# Redesigning a minibinder for a sensor kinase

The target is the PAS/PAC sensor hybrid histidine kinase from Caballeronia temeraria.

Target sequence: MPVSATILERVVAKASNPATILVVDDEEAIRLLLSEVLTEAGYRVLEAPDASGALTVVVSNARLDLLITDIGLPGGMDGHRLAALARQMREDLAIVLISGHGEIARDQQSGHDMHLLRKPFLMEELTSTVSHLLSGAV

Starting binder: SLADLIREAREIARREGIPERAFLNFAMFSLGEVRRQVEAEGHGDRAEAVVERRMRKKLTDFIPAAQ

All structures and outcomes here come from computation rather than measurement.

## Around the target's Ala29

The first variant makes the binder substitution L31K, replacing a helix 2 leucine that rests against the target's Ala29 and Ile30. It is predicted to bind far worse than the starting design, our baseline. No reliable pose emerges, but a charge is probably costly beside these nonpolar side chains.

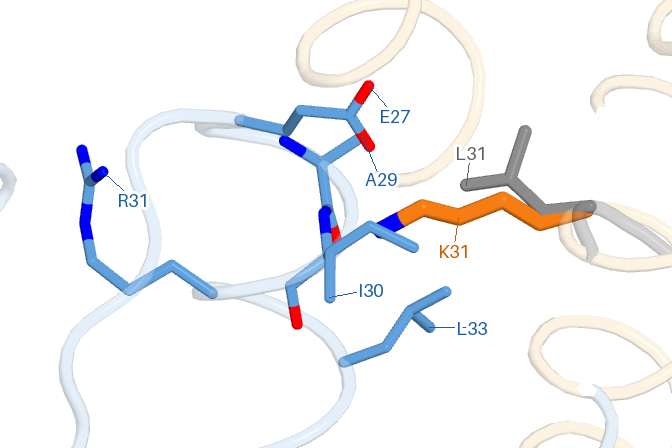
L31K overlaid on the baseline pose near target Ala29 and Ile30, with the old side chain gray, the new one orange and target residues blue. Dashes in these pictures mark polar contacts in a single prediction; the text counts only contacts that most of the models share.

Next come L2R and M28L. The binder's Leu2 touches target Ala29, while its Met28 reaches target Leu33, Val37, Phe121 and Met123. The pair is computed to be strongly unfavorable. Again the binder cannot be placed with confidence; either the added charge or leucine's shorter, branched shape could disrupt hydrophobic packing.

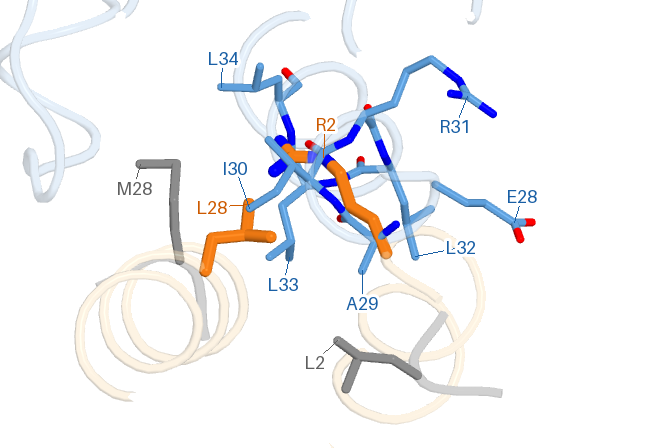
M28L and L2R overlaid on the baseline pose, beside target residues Glu28 through Leu34.

A3V and R15E both alter helix 1, where Ala3 meets target Glu28 and Arg15 has no lasting target contact. Predicted binding hardly changes, and the baseline stays. The valine adds target Ala29, perhaps offsetting losses such as the salt bridge from binder Arg7 to target Glu28.

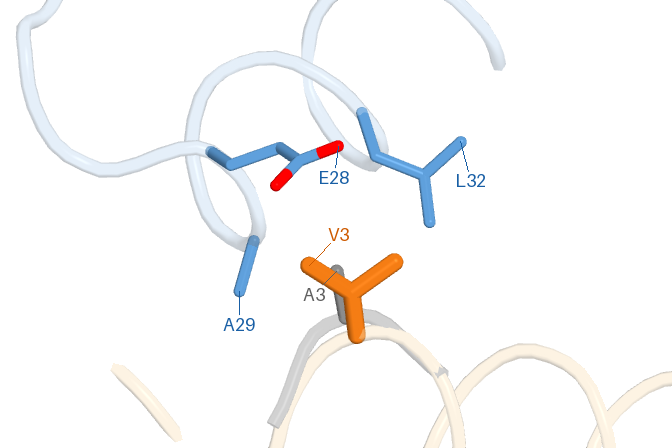
A3V beside target Glu28, Ala29 and Leu32.

A3Q changes the same alanine, accompanied by E33F at a glutamate lying against target Pro120. This variant is predicted to bind much worse. The glutamine meets target Leu32 instead of Glu28, the phenylalanine only grazes the proline, and binder Arg7 and Arg21 lose their salt bridges. Either substitution could be responsible.

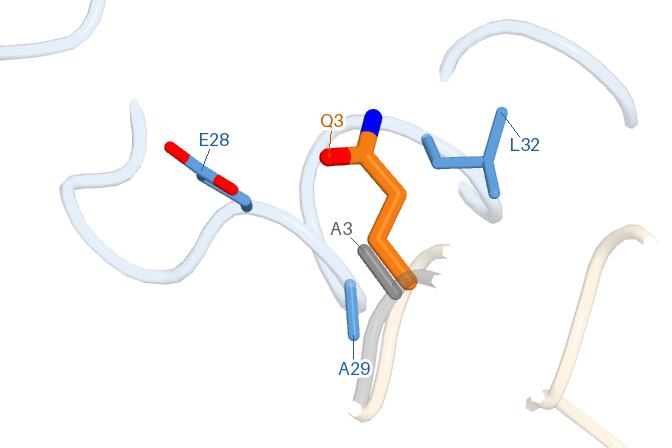
A3Q with target Glu28, Ala29 and Leu32.

Tried alone, A3V enlarges the side chain facing target Glu28. It is predicted to be harmless, with no gain to carry forward. Valine again reaches target Ala29. The same two salt bridges disappear here, so their loss alone is unlikely to explain the previous result.

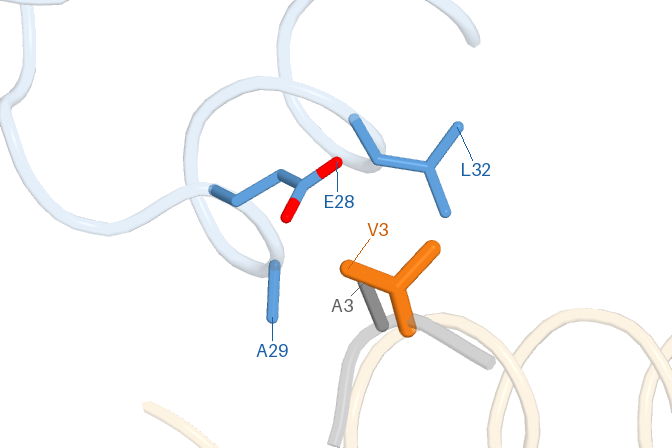
The single substitution A3V near target Glu28, Ala29 and Leu32.

## The target's Pro120 loop and the binder's flanks

G32I adds a side chain where the binder's Gly32 only brushes target Pro120. The variant is predicted to bind better and becomes the baseline. Isoleucine settles against target Lys119 and Pro120, plausibly filling a gap with nonpolar surface. Replacing a flexible glycine may also steady helix 2.

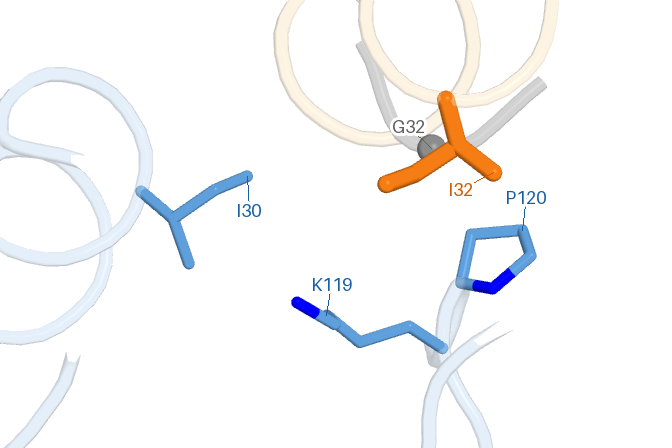
G32I among target Ile30, Lys119 and Pro120.

On this baseline, I6M changes a residue touching target Leu32, and R35A replaces an arginine paired with target Glu27. Together they are predicted to be very harmful. Methionine merely skims target Ala29 and Leu32, and alanine makes no stable contact. Looser packing and the missing salt bridge may both contribute.

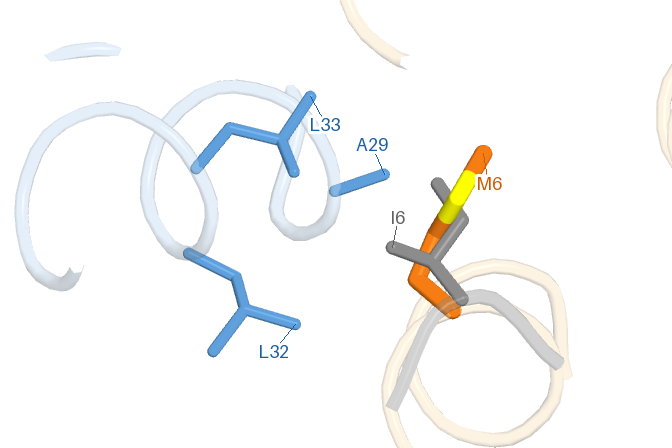
I6M near target Ala29, Leu32 and Leu33.

R15E now appears alone, reversing a binder charge that has no regular partner on the target. It is computed to be neutral and is not kept. The glutamate also stays clear of the target, which probably explains the indifference.

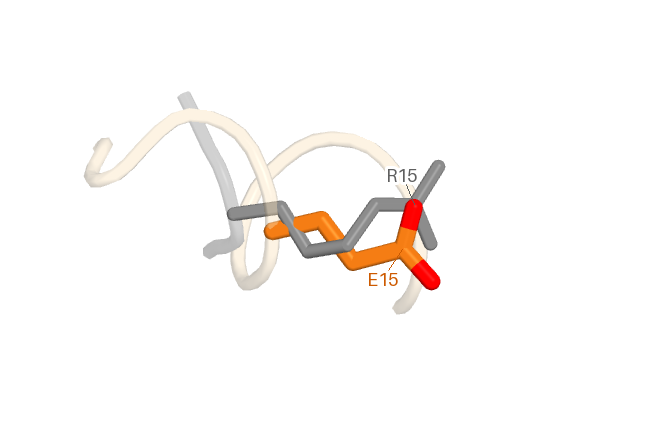
R15E, with no target residue near enough to show.

## Polar contacts at the target's Met123 and glutamates

Another variant combines A3R and N25H. Binder Ala3 touches target Glu28, while binder Asn25 sits against target Leu122 and Met123, hydrogen bonding to the latter's backbone and to target Glu124. The combination is computed to be highly unfavorable. The new arginine pairs with target Glu28 but approaches the like charge of target Arg31. Histidine touches target Pro120 and Leu122 and makes neither hydrogen bond, so both substitutions are suspects.

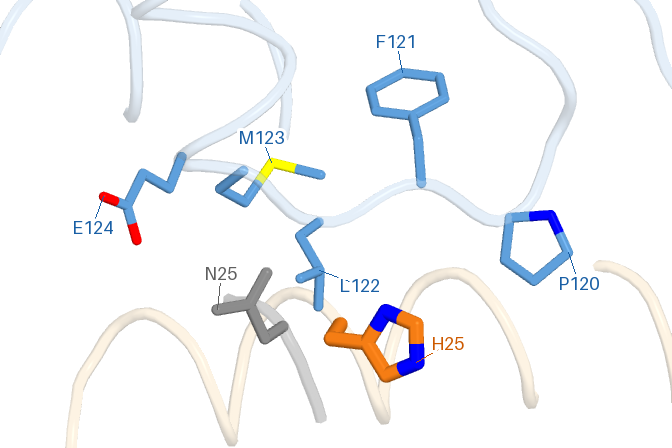
N25H beside the target stretch from Pro120 to Glu124.

N25Y changes only that hydrogen-bonding asparagine, and the design is predicted to bind far worse. Tyrosine contacts target Val37 and Met123, but both bonds vanish and binder Phe29 and Ile32 lose some contact with the loop. Asparagine's compact amide seems to provide a geometry that neither ring reproduces.

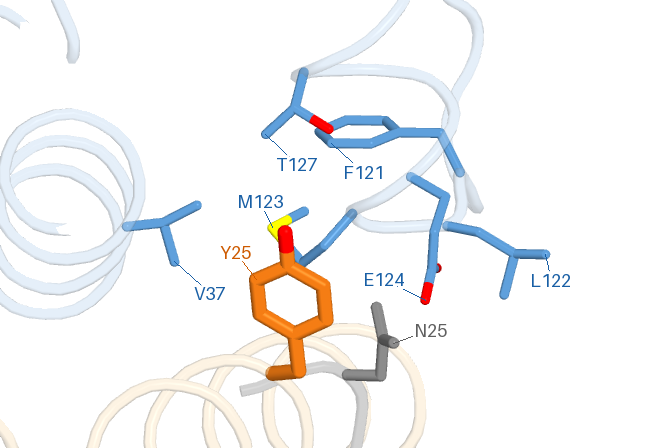
N25Y with target residues including Val37, Met123 and Glu124.

R10Y and R35K replace binder arginines that form salt bridges with target Glu36 and Glu27, respectively. The pair is predicted to be severely harmful. Lysine preserves its bridge, whereas tyrosine scarcely reaches target Glu36. That points toward the lost charge at binder position 10, although no variant isolates it.

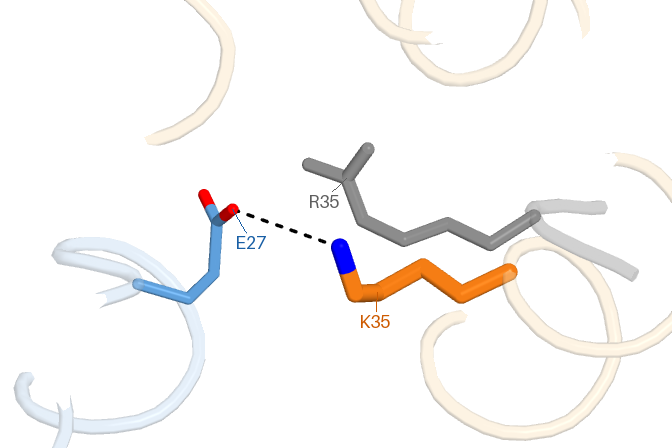
R35K beside target Glu27.

## Helix 2 along the target's loops

E20K replaces a glutamate close to the like-charged target Glu36, and F29N replaces a ring lying across target Pro120, Phe121 and Leu122. This variant is predicted to bind worse. Lysine forms salt bridges with target Glu36 and Glu40, but asparagine has only a glancing hold on the loop. The lost aromatic packing probably outweighs the improved charge pairing.

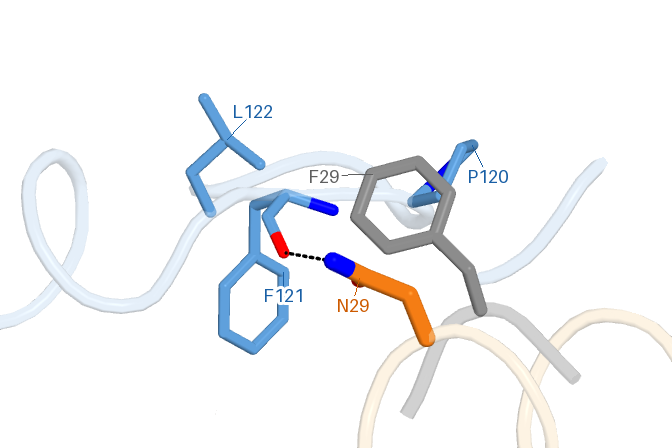
F29N facing target Pro120, Phe121 and Leu122.

V34I and R36L alter two binder residues without persistent target contacts in the current baseline. They are computed to be favorable, and both join the baseline. Binder Ile34 remains off the interface, while Leu36 nestles against target His101, Lys119 and Pro120. This added packing is a plausible cause, though the isoleucine could help within the binder.

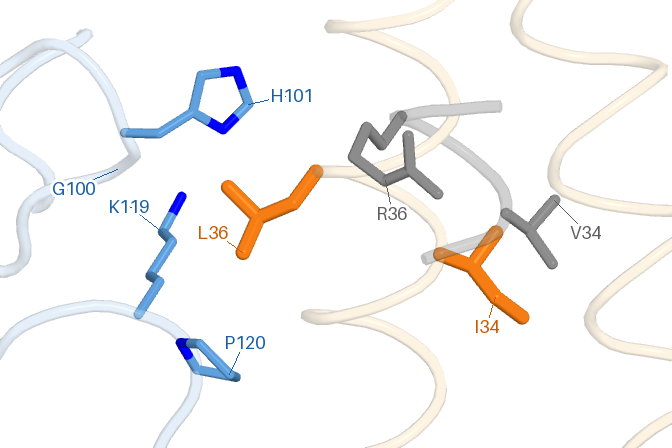
R36L and V34I with target Gly100, His101, Lys119 and Pro120.

F29Y adds a hydroxyl to the ring covering target Pro120, Phe121 and Leu122. The substitution is predicted to be harmless but no better, so phenylalanine stays. Tyrosine keeps the same partners, suggesting that the ring does the work.

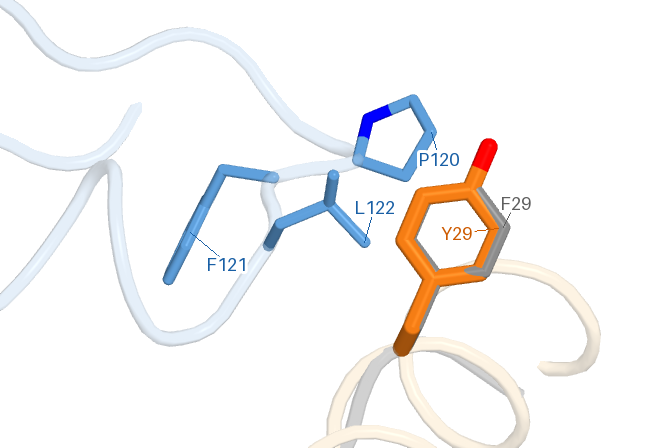
F29Y alongside target Pro120, Phe121 and Leu122.

## The patch around the target's Ile30

L31K returns on the updated baseline, where the leucine touches target Ala29, Ile30 and Leu33. Once more it is predicted to be very harmful. Lysine retains target Ile30 and forms a salt bridge with target Glu27, but gives up the other nonpolar partners. An ion pair appears to be a poor trade for hydrophobic packing here.

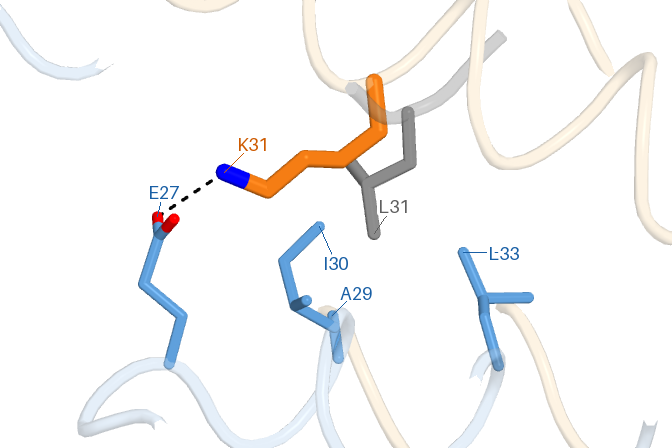
L31K among target Glu27, Ala29, Ile30 and Leu33.

A3V, E20N, M28F and L31F arrive together. In the baseline, binder Ala3 meets target Glu28, and binder Glu20 lies near target Glu36. The methionine touches target Leu33, Phe121, Leu122 and Met123, and the leucine touches target Ala29, Ile30 and Leu33. This variant is predicted to bind better, and all four substitutions are kept.

Binder Phe28 now spans from target Ile30 and Leu33 to Lys119, Pro120, Phe121 and Met123. Binder Phe31 covers target Glu27, Ala29 and Ile30, while the valine stays against target Glu28. The asparagine removes a like-charge pairing and hydrogen bonds to target Glu40. Fuller packing and reduced repulsion could both help, but their shares cannot be separated.

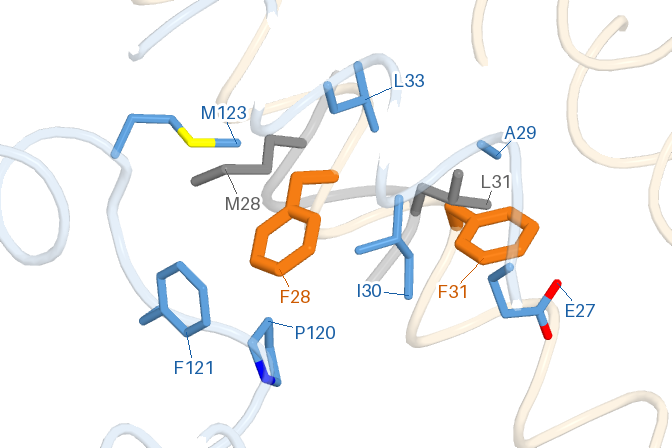
M28F and L31F with target residues including Ile30, Leu33, Pro120 and Phe121.

## The whole interface

That variant is the best design overall and is predicted to bind far better than the start, with a confidently modelled interface. It carries A3V, E20N, M28F, L31F, G32I, V34I and R36L.

Final binder: SLVDLIREAREIARREGIPNRAFLNFAFFSFIEIRLQVEAEGHGDRAEAVVERRMRKKLTDFIPAAQ

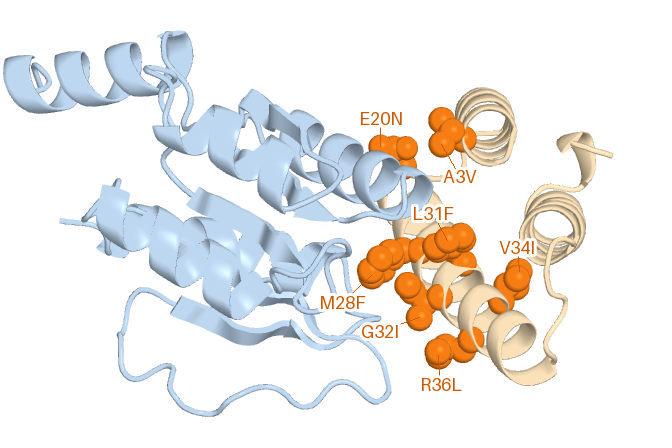
The final complex, with the target pale blue, the binder pale orange and side chains that differ from the start as orange spheres.

The predictions favor a broad hydrophobic face on binder helix 2, covering the target's surface from Ala29, Ile30 and Leu33 across to its Pro120 loop. In the binder, that means isoleucine rather than glycine at 32 and an aromatic ring at 29. Phenylalanines at 28 and 31 and leucine at 36 also fit, though their support comes from combined substitutions.

Around this core, the predictions favor partners for the target's acidic rim. Binder Asn25 has the clearest support, with its hydrogen bonds to target Met123 and Glu124. The best design also keeps arginines at binder positions 10, 21 and 35, opposite target Glu36, Glu124 and Glu27, and has a neutral amide at 20.

The binder changes to avoid are lysine at 31, a bulky ring at 25 and, probably, a small polar residue at 29 or the loss of positive charge at 10. A new salt bridge does not appear to make up for lost packing in the core.